A binding site made mostly of loops poses a mixed chemical problem: exposed aromatic rings need covering, while the backbone and charged groups beside them need hydrogen-bond partners or water. Here that site lies on the ferredoxin subunit of a bifunctional 3-phenylpropionate/cinnamic acid dioxygenase from Chthonomonadetes, and the binder is a nanobody. Every structure and outcome below is a prediction, with no measurement behind it.

Target sequence: MRKRYHEVARVGDVPPGTGIPIALPGDPECVLYCTEAGEHFASTALCPHQNERLDRGRLEGCEVVCRRHHLRFDLRTGDCTNAGGYWLRTLDVKVEGGSILVGVWEDD

Starting nanobody, numbered sequentially rather than by an antibody scheme: QVQLQESGGGLVQAGGSLRLSCAASGRTFSLYAIGWFRQAPGKEREFVATVNWNGGSTVYADFVKGRFTLSRDNAKNMVYLQMNSLKPEDTAVYYCGATGQLGSYGKAENYDYWGQGTQVTVSS

Predicted starting complex, target first:
């Protein structure tokens, strides 16, 4: 496999402290986050507990909080920080120039 | 869909080590968490360890804590279970499984794809 980066937004498109829905090849429902500190993260869109949408949740530091049962996920690792047995799949994000790029693993 | 194949099992004396491998083929491996489960005769499949899609986080069953180390290499489509300080009670068929469902990853029922298993036998 090799990682390929896709432009999903421009710097400034994601208000700090929020997430917006994005789509990627093979991952049609994802979220691009911008923290209050200006860092960008990406994850799949559905909370693994009961499929609540995470773009509708709360962003607190580098954690997204699902609005339904308040599970918290560290966007750096995908770990659920307030319950066992859950992970949120994250995707690699980089900013180059004014582009926000998300990495997708693809078969060679 | 993904196809999984375990290797590295065998006979070892108590206190010894083995390294199990789980090789993946098919669709993109990095979409899946990979778990190891084991099954002794007459028992249900038992959670051993799981690693998230990118190798950044691992979870271990309490009975293997400190003895087993799980890692993955997405570029090579491989997962490795290093088993140290083996005990006779570790004797089982070891299975790797893949799940795209990242909740309840300690439950075998949430894994969609399985390897054929590799036998580990630990003698006294």
């Amino acid at each position: 496999m090799r990682k390929r980066y896709h432009e999903v937004a421009r710097v400034g498109d994601v208000p700090p402290g929020t997430g917006i829905p994005i789509a990627l090849p093979g991952d049609p429902e994802c979220v691009l986050y911008c923290t209050e500190a200006g860092e960008h993260f990406a994850s799949t869109a559905l909370c693994p507990h009961q499929n609540e949408r995470l773009d509708r949740g709360r962003l607190e530091g580098c954690e997204v909080v699902c609005r339904r049962h308040h599970l918290r996920f560290d966007l750096r690792t995908g770990d659920c920080t307030n319950a066992g047995g859950y992970w949120l799949r994250t995707l690699d994000v980089k900013v180059e120039g004014g582009s926000i790029l998300v990495g997708v693993w693809e078969d060679d | 869909q993904v196809q999984l194949q375990e290797s590295g099992g065998g006979l070892v004396q108590a206190g010894g080590s083995l390294r199990l491998s789980c090789a993946a083929s098919g669709r993109t491996f990095s979409l899946y968490a990979i778990g190891w489960f084991r099954q002794a005769p007459g028992k249900e499949r038992e959670f051993v360890a799981t690693v998230n899609w990118n190798g950044g986080s691992t979870v271990y069953a309490d009975f293997v804590k400190g003895r087993f180390t799980l890692s993955r290499d997405n570029a090579k489509n491989m997962v490795y279970l290093q088993m140290n300080s083996l005990k006779p009670e570790d004797t089982a068929v070891y299975y790797c499984g893949a799940t795209g469902q990242l909740g309840s990853y300690g439950k075998a029922e949430n894994y969609d794809y399985w390897g054929q298993g590799t036998q580990v036998t630990v003698s006294s």

Each mutant is built on and compared with the reference, the best design so far.

The first mutant makes two CDR3 substitutions, Ser104→Gly and Tyr105→Ile. Ser104 shares a backbone hydrogen bond with target Gly85, and Tyr105 lies against target Gly85, Tyr86 and Trp87. Computed binding goes down. The model cannot place the mutant reliably, so there are no new contacts to interpret, and neither substitution can be blamed alone.

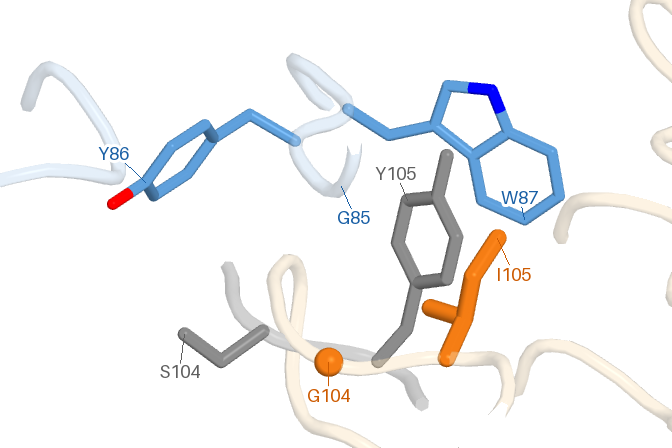
Ser104→Gly and Tyr105→Ile beside target Gly85, Tyr86 and Trp87, with old side chains gray, new ones orange and target residues blue. Here and below, any dashes link polar atoms that lie close in one sampled model; a bond that most other predictions lack is treated as absent in the text.

In CDR1, Phe29→Met and Ser30→Lys replace two residues that touch target Met1, with Ser30 also reaching target Trp105. This is a poorer predicted binder, with an uncertain placement. A long, charged lysine may suit this nonpolar patch badly, though the lost phenyl ring could also matter.

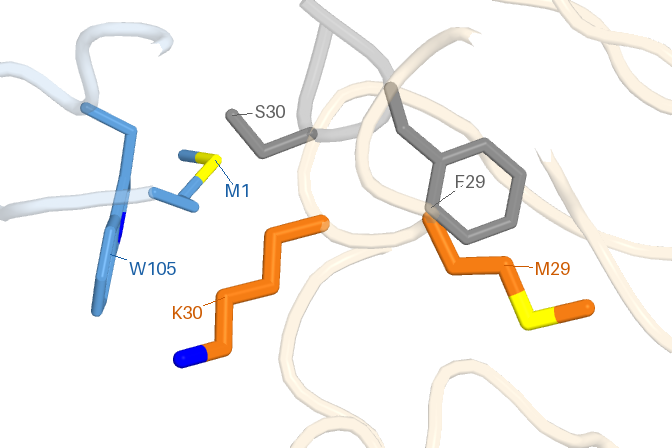
Phe29→Met and Ser30→Lys near target Met1 and Trp105.

Ser30→Asp comes with Leu102→Phe and Gly103→Asp. Ser30 meets target Met1 and Trp105; Leu102 rests on target Trp87 and Arg89 and bonds to Trp87 backbone to backbone; Gly103 grazes target Pro48, Gly85 and Tyr86. By the model, the mutant is far less likely to bind, and no dependable complex emerges. Burying two carboxylates could be costly, as could fitting a rigid ring at 102.

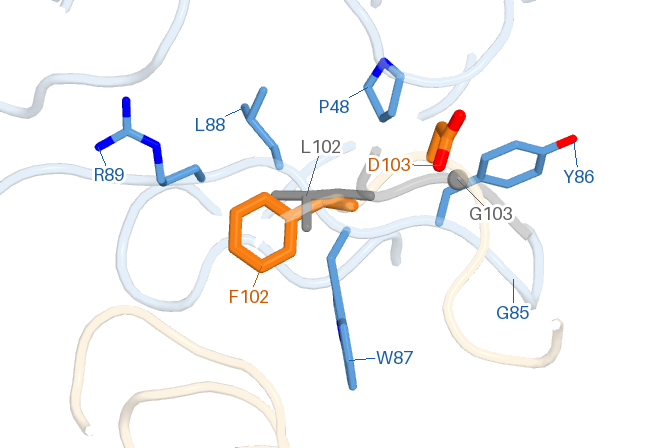
Leu102→Phe and Gly103→Asp near target Pro48, Tyr86, Trp87 and Arg89.

Ala33→Leu in CDR1 and Ser57→Tyr in CDR2 alter two residues that flank target Trp87. Ser57 also hydrogen-bonds to that tryptophan and to target Asp79. Computed binding goes down sharply, leaving the arrangement unresolved. Larger side chains probably crowd the space the indole occupies, and tyrosine cannot put its hydroxyl where serine does.

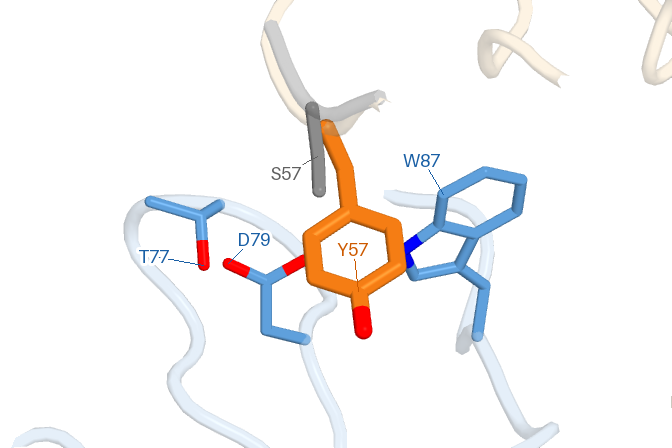
Ser57→Tyr, laid onto the reference's pose, with target Thr77, Asp79 and Trp87.

Leu31→Tyr, Val51→Trp and Gly103→Ile enlarge three residues at the margins. Leu31 brushes target Asp27 and Arg89, Val51 brushes target Trp87, and Gly103 sits lightly by target Pro48, Gly85 and Tyr86. The result is a much poorer predicted binder that the model cannot position with confidence. Residue 51 usually faces a nanobody's core, so tryptophan there may distort CDR2.

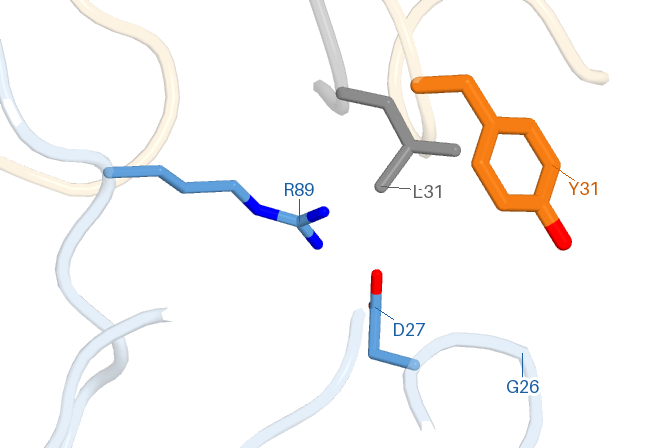
Leu31→Tyr near target Gly26, Asp27 and Arg89.

Ser30→Ile and Thr50→Trp add hydrophobic bulk where Ser30 meets target Met1 and Trp105 and where Thr50 supports target Trp87. Binding becomes far less likely in the model, with no trustworthy pose. One plausible cause is that a new indole at 50 takes up room needed by the target's own.

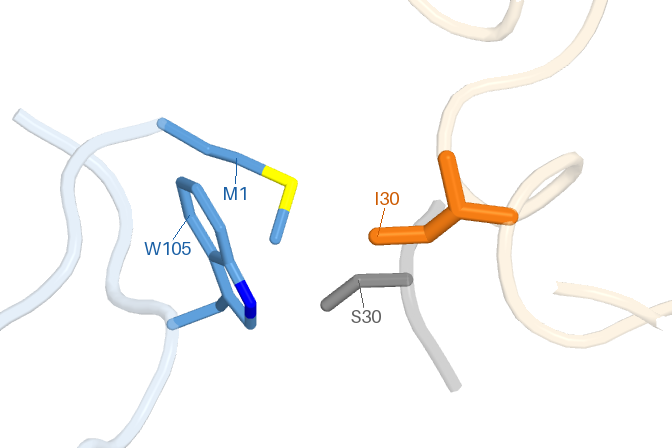
Ser30→Ile beside target Met1 and Trp105.

Ser57→Phe removes the hydroxyl that bonds to target Asp79 and Trp87, while Gly103→Glu puts an acid where glycine skims target Pro48, Gly85 and Tyr86. Computed binding drops steeply, and no clear complex forms. Phenylalanine cannot replace serine's hydrogen bonds, and glutamate may lack a partner; either could account for the drop.

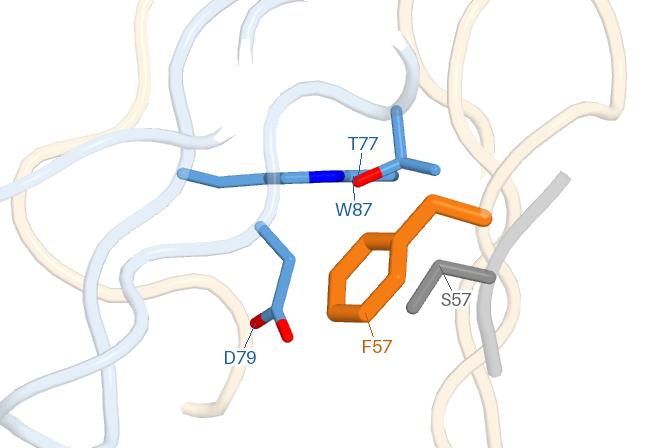
Ser57→Phe with target Thr77, Asp79 and Trp87.

Another mutant combines Phe29→Pro, Leu31→Tyr and Val51→Glu. Phe29 contacts target Met1, whereas Leu31 only skims target Asp27 and Arg89, and Val51 target Trp87. It is a poorer predicted binder, and its placement is unreliable. Proline may bend CDR1, and a charge at the normally buried position 51 may unsettle the fold.

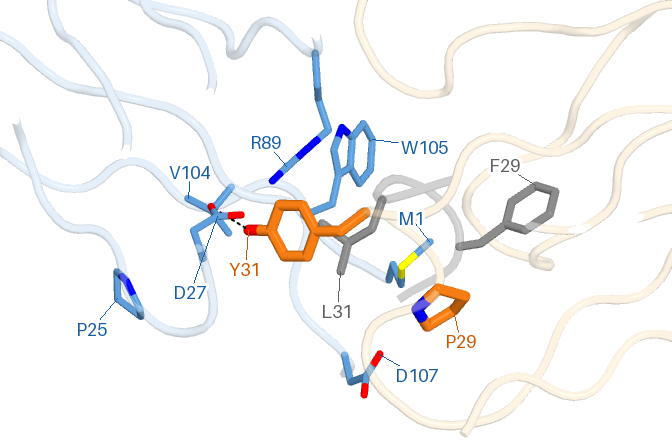
Phe29→Pro and Leu31→Tyr near target Met1, Asp27, Arg89 and Trp105.

Leu102→Gly and Gly103→Arg shift bulk one step along CDR3. Leu102 lies against target Trp87 and Arg89 and holds a backbone bond to Trp87, while Gly103 hardly reaches target Pro48, Gly85 and Tyr86. Computed binding goes up, and this mutant becomes the reference. Gly102 keeps the backbone bond, and Arg103 leans on target Tyr86 and hydrogen-bonds to the backbone of target His49.

Elsewhere, binder Asn54 gains a bond to target Thr90. Binder Trp53 loses its bond to Thr90 and its contact with target Leu88, and binder Thr28 leaves target Trp105. Glycine may let the loop settle while arginine covers the tyrosine ring, but their contributions cannot be separated.

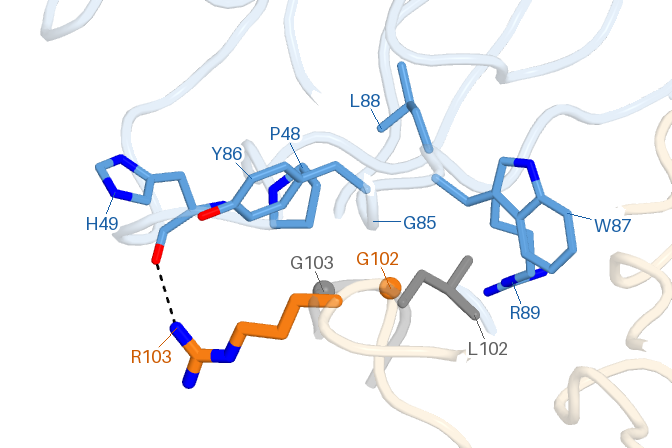
Leu102→Gly and Gly103→Arg with target His49, Tyr86, Trp87 and Arg89.

Ser104→Gly is now paired with Gly106→Tyr. Ser104 has its backbone bond to target Gly85, and Gly106 makes no lasting contact. The mutant is a better predicted binder and takes over as the reference. Gly104 preserves the bond, which needs no side chain, and Tyr106 lies against target Gly85. A glycine leaves its backbone exposed, offering a flat surface that probably suits an aromatic ring.

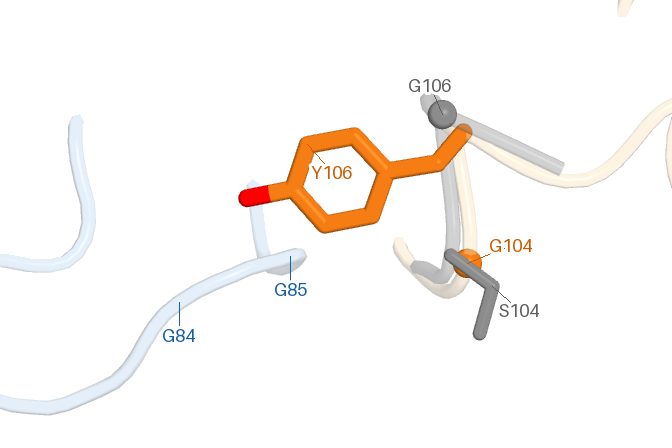
Ser104→Gly and Gly106→Tyr beside target Gly84 and Gly85.

Phe29→Leu, Gly100→Thr and Tyr105→Ile follow. Phe29 starts out touching target Met1, Gly100 has no persistent target contact, and Tyr105 spans target Gly85, Tyr86 and Trp87. By the model this mutant is more likely to bind, so all three substitutions enter the reference. Ile105 touches Gly85 and Trp87 and adds a backbone bond to Gly85, whose backbone now also bonds to binder Tyr106. Binder Thr28 and Asn77 pick up contacts with target Met1, while Arg103 loses its bond to target His49.

Neither Leu29 nor Thr100 stays in contact with the target, so any effect of theirs is probably indirect. Gly104 and Ile105, the pair that lowered computed binding in the starting design, are now both present, which suggests that their value depends on the surrounding loop.

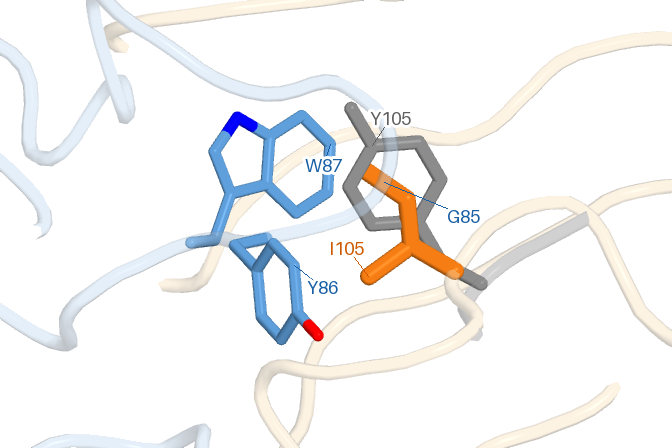
Tyr105→Ile with target Gly85, Tyr86 and Trp87.

Ser30→Ile and Ile105→Thr change the residue touching target Trp105 and the one set against target Gly85 and Trp87. Computed binding goes down heavily, and the model finds no convincing pose. Threonine keeps isoleucine's branching but offers the indole less nonpolar surface. Isoleucine at 30, already part of one poorer mutant, is also a suspect.

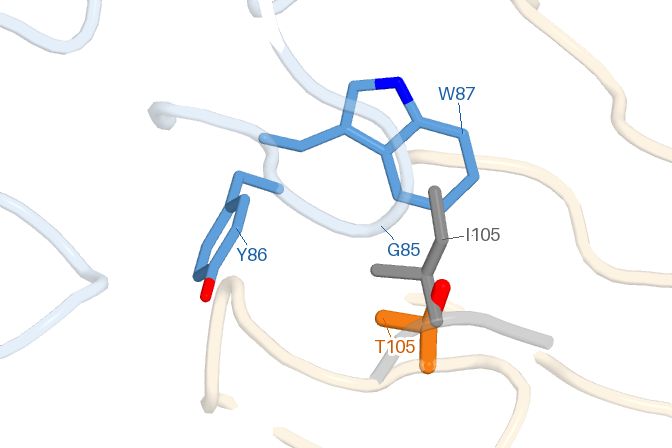
Ile105→Thr beside target Gly85, Tyr86 and Trp87.

Trp53→Pro replaces a CDR2 ring that covers target Trp87 and Arg89, and Gly102→Gln adds a side chain at the backbone bond to Trp87. The mutant is less likely to bind, by the model, and its pose shifts. Pro53 retains only the Trp87 contact. Gln102 keeps the backbone bond, adds another bond to Trp87's backbone, and touches both Trp87 and target Pro48.

Binder Arg27 and Leu31 reach target Met1, and Arg27 forms a salt bridge with target Asp107. However, binder Thr28, Ser30 and Thr50 lose their contacts with target Met1, Trp105 and Trp87, respectively. The new interactions apparently do not repay the disturbed fit.

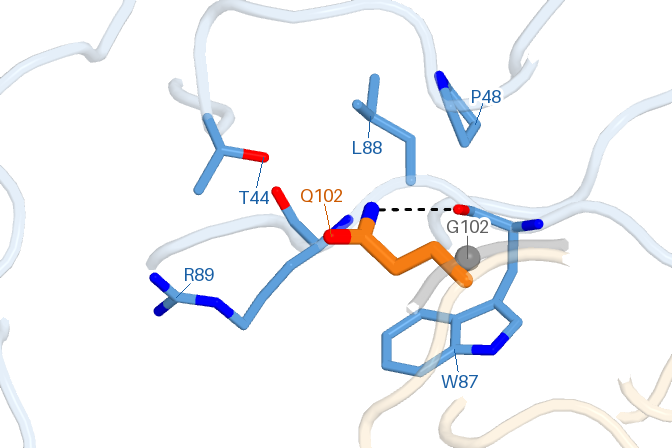
Gly102→Gln near target Pro48, Trp87 and Arg89.

Val51→Leu, Gly102→Ala and Arg103→Glu alter a glancing contact with target Trp87, the residue bonded to its backbone, and the cover over target Tyr86. This is a far poorer predicted binder, with no reliable placement. The charge reversal is a likely contributor, consistent with the earlier acids at 103, although the other two substitutions may share the cost.

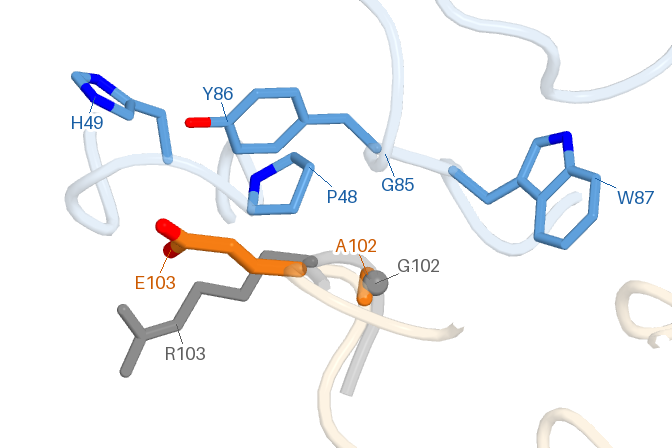
Gly102→Ala and Arg103→Glu near target Pro48, His49, Tyr86 and Trp87.

Gly102→Gln, Arg103→Phe and Tyr106→Ile rework the CDR3 residues that engage target Trp87, Tyr86 and Gly85, respectively. Computed binding falls a long way. Gln102 touches target Pro48 and bonds to Trp87's backbone, and Phe103 still meets Tyr86. Ile106, however, has no stable contact, and binder Ile105 loses both its packing and its backbone bond with Gly85. Release of this end of the loop may explain the decline.

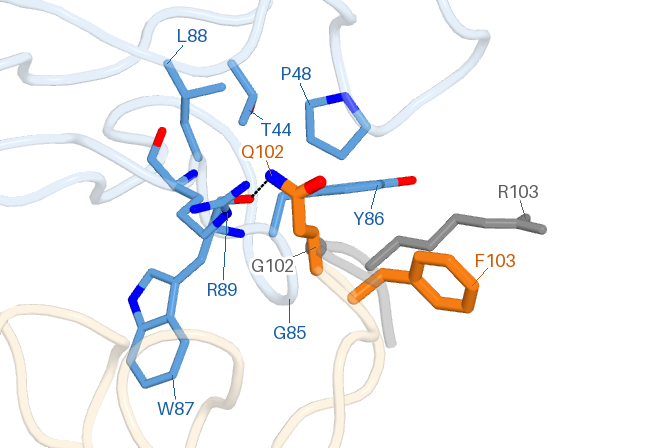
Gly102→Gln and Arg103→Phe with target Pro48, Tyr86, Trp87 and Arg89.

Ser57→Gly removes the side chain bonded to target Asp79 and Trp87, and Gly102→Val adds bulk at the backbone bond to Trp87. The model rates this mutant much less likely to bind. Gly57 only grazes its former partners, while Val102 keeps the backbone bond and touches Trp87 and target Pro48.

Binder Arg27 gains target Met1 and a salt bridge to target Asp107, and binder Thr28 moves from Met1 to target Trp105. Binder Asn54 loses its bond to target Thr90, and binder Asn74 leaves Trp105. Added nonpolar contact seems a poor substitute for the lost hydrogen bonds.

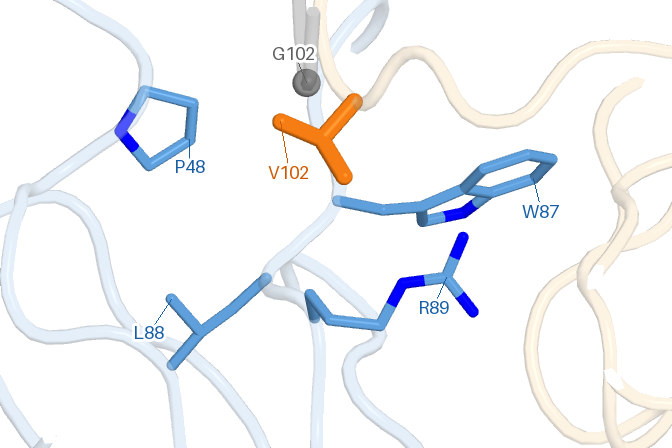
Gly102→Val near target Pro48, Trp87, Leu88 and Arg89.

The best design overall carries Phe29→Leu, Gly100→Thr, Leu102→Gly, Gly103→Arg, Ser104→Gly, Tyr105→Ile and Gly106→Tyr. It is a far better predicted binder than the starting nanobody, and its interface is modelled with confidence.

Final sequence: QVQLQESGGGLVQAGGSLRLSCAASGRTLSLYAIGWFRQAPGKEREFVATVNWNGGSTVYADFVKGRFTLSRDNAKNMVYLQMNSLKPEDTAVYYCGATTQGRGIYKAENYDYWGQGTQVTVSS

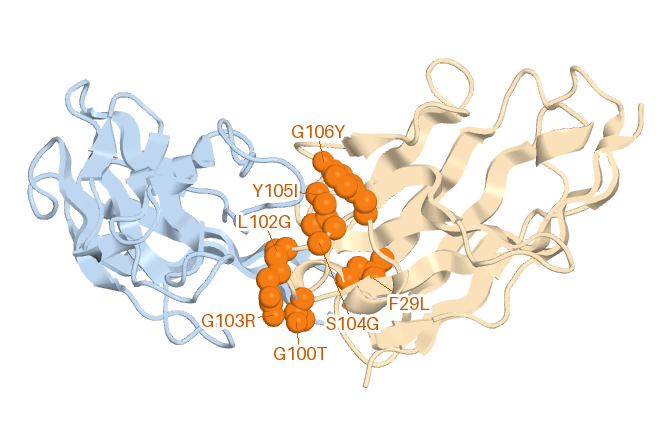
The whole final complex, with the target pale blue, the binder pale orange and the side chains that differ from the start as orange spheres.

The predictions favor a binder that encloses target Trp87 without crowding it. Compact Ala33, Thr50 and Val59 line that space together with Asn52 and Trp53, and Ser57 supplies a small hydroxyl for target Asp79 and Trp87. Binder Asn52 and Asn54 add hydrogen bonds to target Thr77 and Thr90. At the edge, binder Thr28, Ser30 and framework residues Asn74, Ala75 and Asn77 meet target Met1 and Trp105.

In CDR3, the model favors backbone pairing with target Gly85 and Trp87, with glycines at binder positions 102 and 104, arginine at 103 over target Tyr86, nonpolar isoleucine at 105, and tyrosine at 106 against Gly85. It argues against replacing Ser30, Val51 or Ser57, enlarging Ala33 or Thr50, restoring a side chain at 102, or placing an acid at 103. Because every mutant changes several residues at once, these preferences are best supported as combinations.